# Fitting a nanobody to liver-type fatty acid-binding protein

A site that mixes greasy side chains with charged and polar ones poses a chemical problem: a binder has to cover the former without stripping water from the latter and leaving them unpaired. The target here is liver-type fatty acid-binding protein, and the binder is a nanobody.

Target sequence: MAFAGRWEVESQEGYDEFCKGIGIPADVIEKGRDFKMITEVTQNGDDFTWTQVYPTLKVSNKFTIGKESDMETIGGKKFKATVNMEGGKMTVSFPNYFQTNEISGGKLIEVSKLTEAKVSKKI

Starting nanobody: EVQLVESGGGVVQPGGSLRLSCAASGFTFLDLYSYWYRQAAGIERELIARIDLYGDTYYVDSVKGRFTISRDNSENTMYLQMNSLRAEDTGLYYCAKLDRFFGGTLLAIWGQGTLVTVSS

This is the structural model for those sequences.
């Protein structure tokens, strides 16, 4: 409903600091930002299909709010997680990872580990 | 679960060549950015090369013109062709990749490394 649509990343924060922490030089970090990712969301009540689309690759995660679901990272790591919703804010966590998604000002705000954020406009 | 395995290291004379391989096992594919790092004794790991989904490459100056990174997505394998090897290139070579969930960046995935020794 509120999340449904196609979302294009317009800004990203925290990525540089993560990359610096694993020894990637600043000029390499700058060239490596992912400005072409599209997020496609379909929503029917509490049932979601949440897809990250890159030019040659996409990964979809299907889940129902409050129910444990099979999840996959873009790199192919498989795990189980429950996505919850509180006040229009979607949350998901598992060991050493926490993410929230919300709509604010007509934009999709994704915050990961409270240190990395992506802001996307609807297209 | 994704695992990265490097191979192709060995002992070679200065001026020689080696080709390193990084095979991914499990269900994964190389993500948006794949990397080669090296670590000499007593020194922190240094990035030496990167390749992205489009085939765009980056090299640090010390290897530019001598090393070539490439990948074969049908074999789920990344390569580092190393030519004109020097004693300074001696070290443990790692491949690495970033991972993502819901677009958020996860920890880098590292291989165990393959040893390259350049000695006269």

All structures and binding outcomes below come from prediction, not measurement. Each design mutates the running best, initially the starting nanobody, which has no reliably predicted pose. Residues are numbered sequentially along each chain, not by an antibody scheme, and CDR1 to CDR3 are the nanobody's binding loops.

## Design 1

Problem: What comes of mutating tyrosine 58 to tryptophan in CDR2, with leucine 98 to glutamate and phenylalanine 101 to glutamate in CDR3?

Solution: Predicted affinity decreases, so the start is kept. Two hydrophobic side chains become acids, which would be costly to bury, but neither design has a dependable pose to support that explanation.

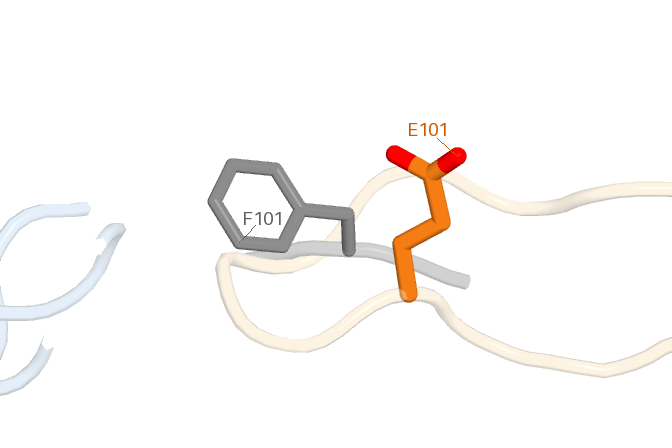
Phenylalanine 101 to glutamate, with the old binder overlaid on the new pose (old side chain gray, new orange, target residues blue, though none is near enough to draw here). In every panel, a dashed line is a polar contact in that particular model; the description keeps to bonds found in a majority of the models.

## Design 2

Problem: How does the binder respond to tyrosine 54 to phenylalanine in CDR2, plus leucine 98 to tryptophan and leucine 106 to tyrosine in CDR3?

Solution: The set is expected to hurt and is dropped. CDR3 gains two bulky rings, but its placement remains uncertain, so no contact explains the loss.

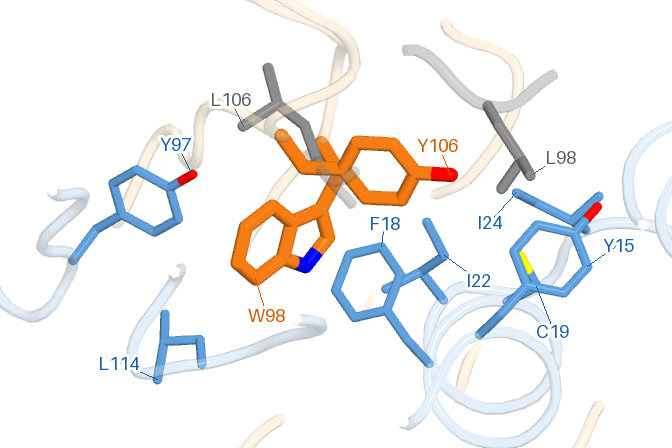
Leucine 106 to tyrosine and leucine 98 to tryptophan, near target Phe18, Ile22, Ile24 and Tyr97.

## Design 3

Problem: What about tyrosine 35 to lysine in CDR1, with leucine 98 to aspartate and phenylalanine 102 to leucine in CDR3?

Solution: Predicted affinity decreases, and the start remains the running best. Two new charges arrive alongside a smaller hydrophobic side chain, and without a trustworthy pose none can be singled out.

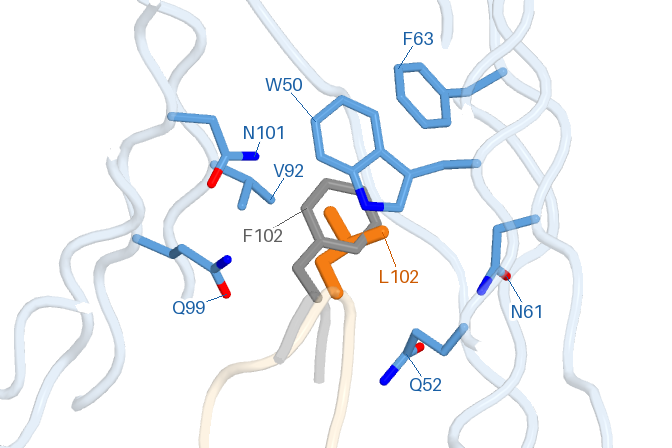
Phenylalanine 102 to leucine, among target Trp50, Asn61, Phe63 and Val92.

## Design 4

Problem: What does arginine 50 to leucine do in CDR2?

Solution: Predicted affinity increases, giving a new running best. The binder now takes a well-defined pose, with its Leu50 against Val28 on a target helix. That hydrophobic pairing may help it settle, though arginine's earlier contacts are unknown.

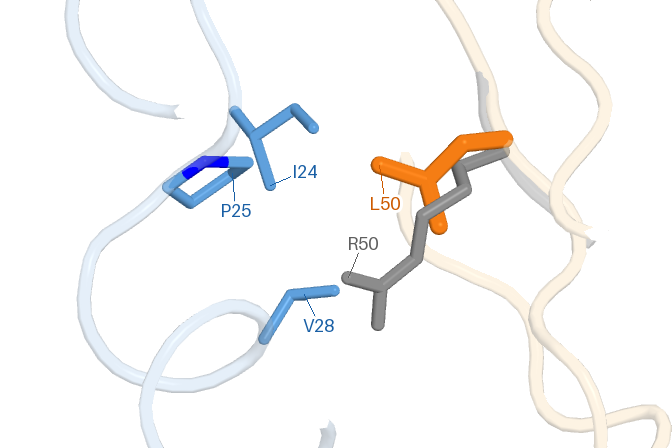
Arginine 50 to leucine, by target Ile24, Pro25 and Val28, with the old binder overlaid on the new pose.

## Design 5

Problem: Does mutating the binder's tyrosine 54 to asparagine in CDR2 matter?

Solution: Predicted affinity is about unchanged, and tyrosine stays. Its ring rests on target Pro55, whereas the smaller asparagine finds no lasting partner, suggesting that this contact adds little.

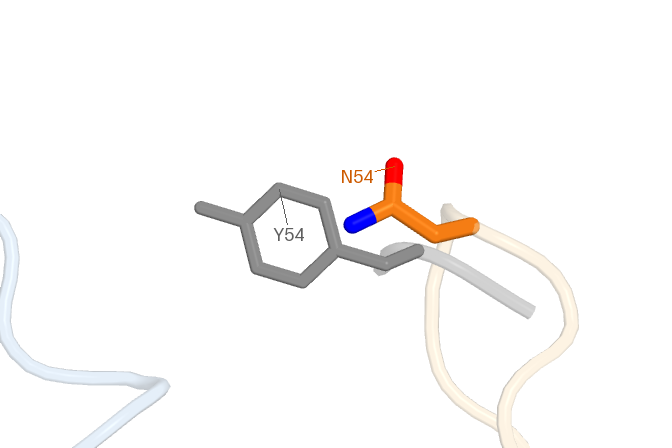
Tyrosine 54 to asparagine, with the old binder overlaid on the new pose and no target residue near enough to draw.

## Design 6

Problem: What is the effect of leucine 106 to tyrosine alone?

Solution: It is expected to make little difference and is not kept. Leucine lies against target Thr73 and Tyr97, and tyrosine against Phe94 and Tyr97. The CDR3 backbone also gains hydrogen bonds to target Gln52 and Tyr97, so extra contacts need not improve a prediction.

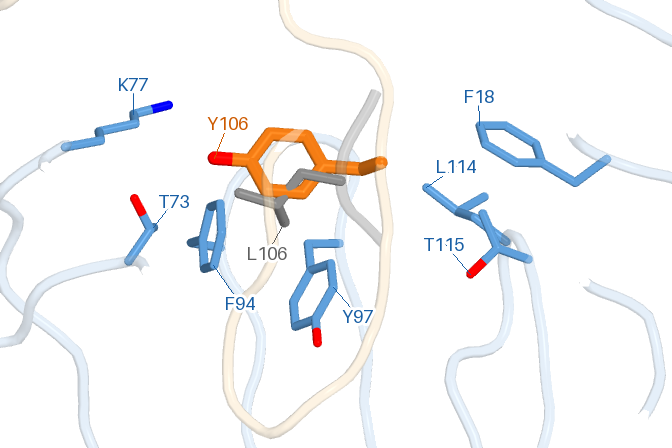
Leucine 106 to tyrosine, beside target Thr73, Phe94 and Tyr97.

## Design 7

Problem: What follows from phenylalanine 101 to leucine and phenylalanine 102 to glutamine in CDR3?

Solution: Predicted affinity decreases, and the pair is discarded. Binder Phe101 normally nestles among target Met71, Phe79, Val92, Phe94 and Tyr97, while Phe102 meets target Trp50, Phe63, Val92 and Gln99. After mutation the pose becomes uncertain. Lost bulk, added polarity or both may suit these largely hydrophobic strand surfaces poorly.

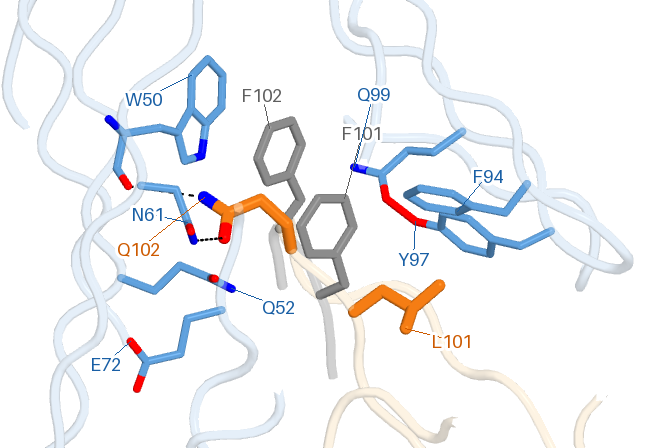
Phenylalanine 101 to leucine and phenylalanine 102 to glutamine, near target Trp50, Phe94, Tyr97 and Gln99.

## Design 8

Problem: How does CDR3 fare with phenylalanine 102 to leucine and leucine 107 to glutamate?

Solution: The pair is expected to help, and both are carried forward. Binder Leu107 only grazes the target, whereas Glu107 forms a salt bridge with target Lys77. Binder Leu102 keeps a hydrophobic contact with target Trp50 and meets Asn61, leaving Phe63 and Val92. The hydrogen bond to target Gln99 passes from the backbone of binder residue 102 to that of Phe101. The charge pair is a plausible contributor, but neither mutation is tested alone.

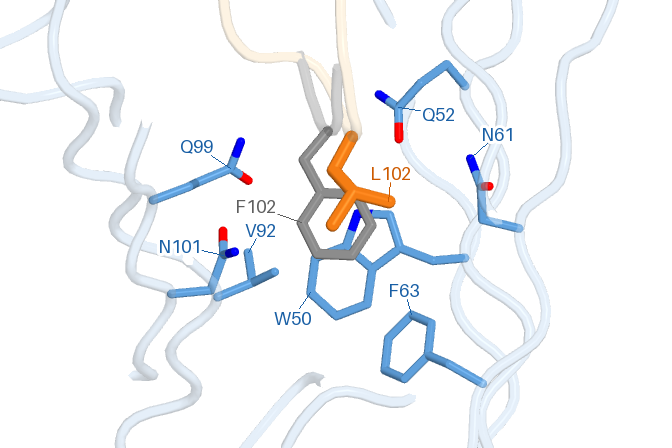
Phenylalanine 102 to leucine, with target Trp50, Asn61, Phe63 and Gln99.

## Design 9

Problem: What results from leucine 50 to arginine and aspartate 52 to lysine in CDR2, with arginine 100 to leucine in CDR3?

Solution: Predicted affinity holds roughly steady, so the running best stands. Binder Arg50 merely brushes target Val28, and Lys52 skims target Arg33 where aspartate has no steady partner. Binder Leu100 retains the contacts with target Ile74 and adds target Tyr54. Gains and losses may cancel.

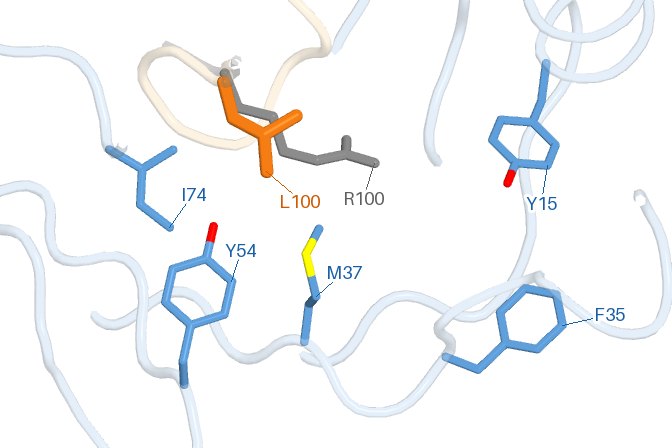
Arginine 100 to leucine, near target Met37, Tyr54 and Ile74.

## Design 10

Problem: What if leucine 50 to arginine and aspartate 52 to lysine come with threonine 105 to valine in CDR3?

Solution: Predicted affinity increases, and all three enter the running best. Binder position 50 loses target Val28, so that contact appears dispensable here, while Lys52 lies against target Asp34. Valine replaces threonine's hydroxyl with a methyl and shifts contact from target Phe18 to Leu114. Comparison with design 9 hints that valine suits this greasy patch, although position 100 differs too.

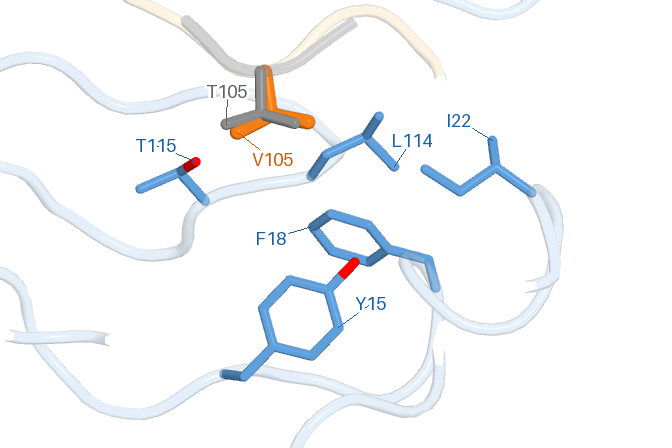
Threonine 105 to valine, beside target Phe18, Ile22 and Leu114.

## Design 11

Problem: What happens with phenylalanine 27 to asparagine in CDR1, plus arginine 100 to leucine and glycine 104 to serine in CDR3?

Solution: Together they are expected to help, and they are kept. Binder Asn27 trades packing against target Leu57 and Gly75 for a hydrogen bond to the Ile74 backbone. Binder Leu100 removes a positive charge near target Arg33 and Lys118, probably easing repulsion, and touches target Tyr54 and Ile74. Serine bonds to target Glu110 through its side chain, where glycine uses its backbone. The credit cannot be divided.

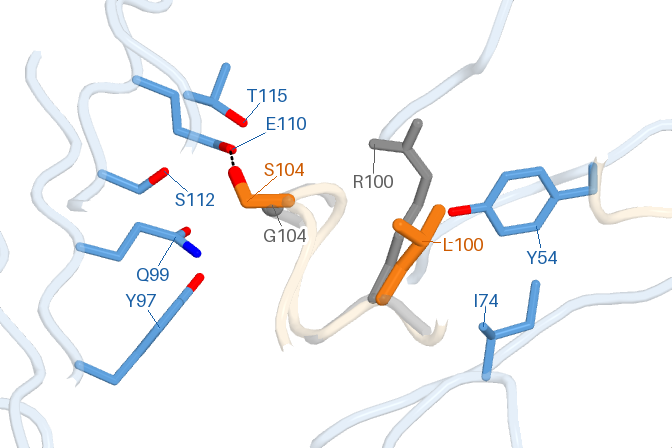
Arginine 100 to leucine and glycine 104 to serine, with target Tyr54, Ile74 and Glu110.

## Design 12

Problem: How do lysine 52 to aspartate and leucine 53 to isoleucine in CDR2 combine with serine 104 to proline in CDR3?

Solution: Predicted affinity decreases sharply, and none is kept. No clear pose remains. In the running best, Lys52 and Leu53 engage target Gly32, Asp34, Phe35 and Pro55. Aspartate could repel target Asp34, while proline constrains the loop and cannot donate a hydrogen bond to target Glu110.

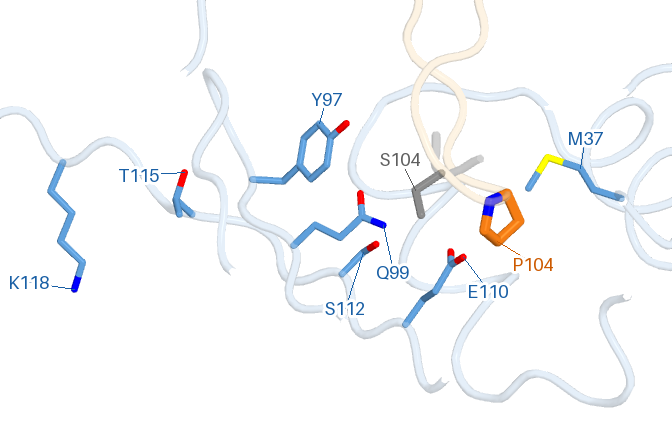
Serine 104 to proline, near target Tyr97, Gln99, Glu110 and Lys118.

## Design 13

Problem: What comes of asparagine 27 to phenylalanine in CDR1, with aspartate 99 to isoleucine and glutamate 107 to isoleucine in CDR3?

Solution: This is expected to hurt badly, leaving the running best in place. The hydrophobic replacements cannot reproduce Asn27's hydrogen bond to target Ile74, Asp99's bonds to target Thr73 and Gly75, or Glu107's salt bridge to target Lys77. Their combined loss may explain why the binder no longer docks convincingly.

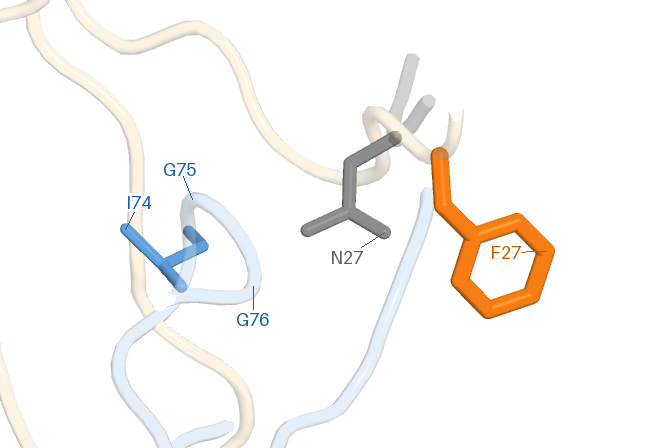
Asparagine 27 to phenylalanine, overlaid on the earlier pose beside target Ile74, Gly75 and Gly76.

## Design 14

Problem: What do serine 104 to proline and valine 105 to serine do in CDR3?

Solution: A large decrease in predicted affinity rules them out, and the pose becomes unreliable. Proline removes the hydroxyl that bonds to target Glu110, while serine puts a polar group where valine meets target Phe18 and Leu114. Either could be responsible.

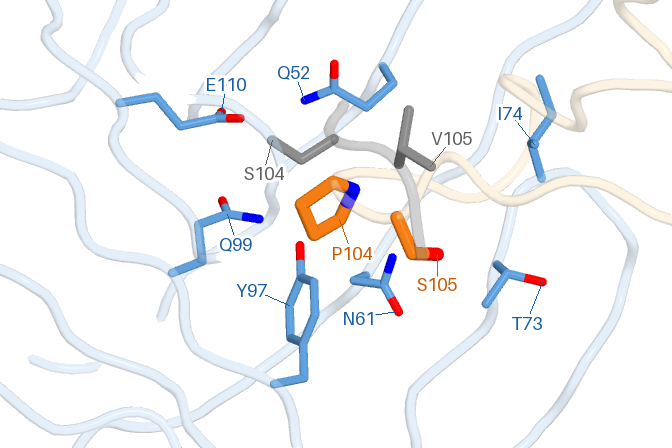
Serine 104 to proline and valine 105 to serine, overlaid on the earlier pose near target Tyr97, Gln99 and Glu110.

## Design 15

Problem: How does the binder fare with tyrosine 54 to phenylalanine in CDR2 and phenylalanine 101 to aspartate in CDR3?

Solution: Predicted affinity decreases steeply, so both are dropped. The variant has no dependable pose. Binder Tyr54 contacts target Asp34 and Phe35, as phenylalanine plausibly could. Aspartate is the likelier cause, though untested alone, because it would bring charge among target Met71, Phe79, Val92 and Phe94.

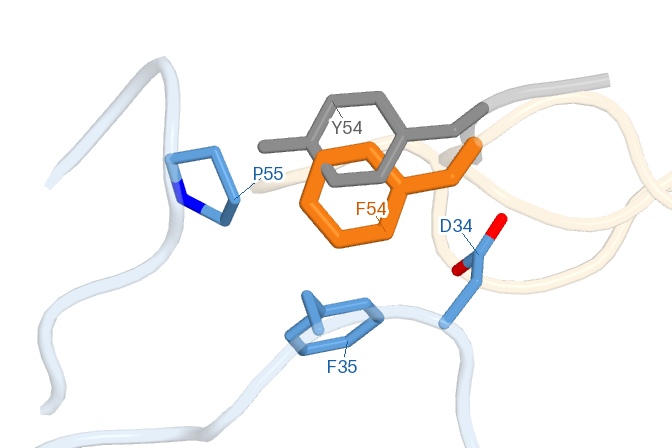
Tyrosine 54 to phenylalanine, overlaid on the earlier pose by target Asp34, Phe35 and Pro55.

## What the target asks of a binder

Design 11 is the overall best, with a confidently modelled interface and far higher predicted affinity than the start. It carries the new residues Asn27, Lys52, Leu100, Leu102, Ser104, Val105 and Glu107, with position 50 back to arginine.

Final sequence: EVQLVESGGGVVQPGGSLRLSCAASGNTFLDLYSYWYRQAAGIERELIARIKLYGDTYYVDSVKGRFTISRDNSENTMYLQMNSLRAEDTGLYYCAKLDLFLGSVLEAIWGQGTLVTVSS

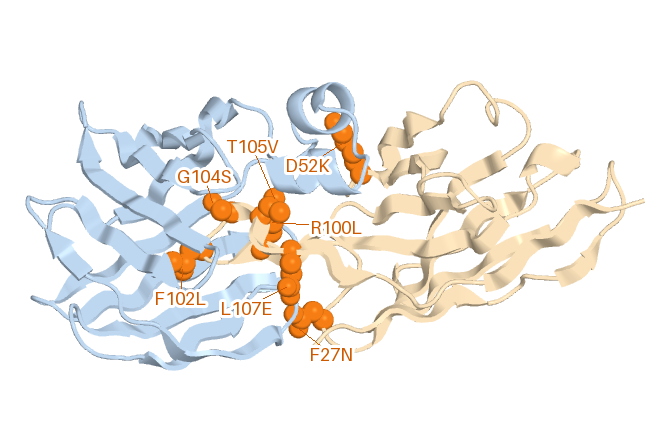
The final complex, with the target pale blue, the binder pale orange and side chains that differ from the start as orange spheres.

The predictions favor a CDR3 that presents hydrophobic side chains to the target's greasy surfaces: Phe101 toward the cluster around target Phe79 and Phe94, Leu102 toward target Trp50, Leu100 toward target Ile74, and Leu98 and Val105 toward target Phe18.

They also favor matched polar partners: Asn27 and Asp99 for the target stretch from Thr73 to Gly75, Ser104 for target Glu110, Glu107 for target Lys77, and Lys52 beside target Asp34. Binder positions 54 and 106 tolerate the single mutations tried.

Designs are predicted to fare worse when they include acids at binder positions 98 or 101, polar residues at 102 or 105, proline at 104, or hydrophobic replacements for the polar partners. Because these mutations come in groups, each individual preference remains an inference.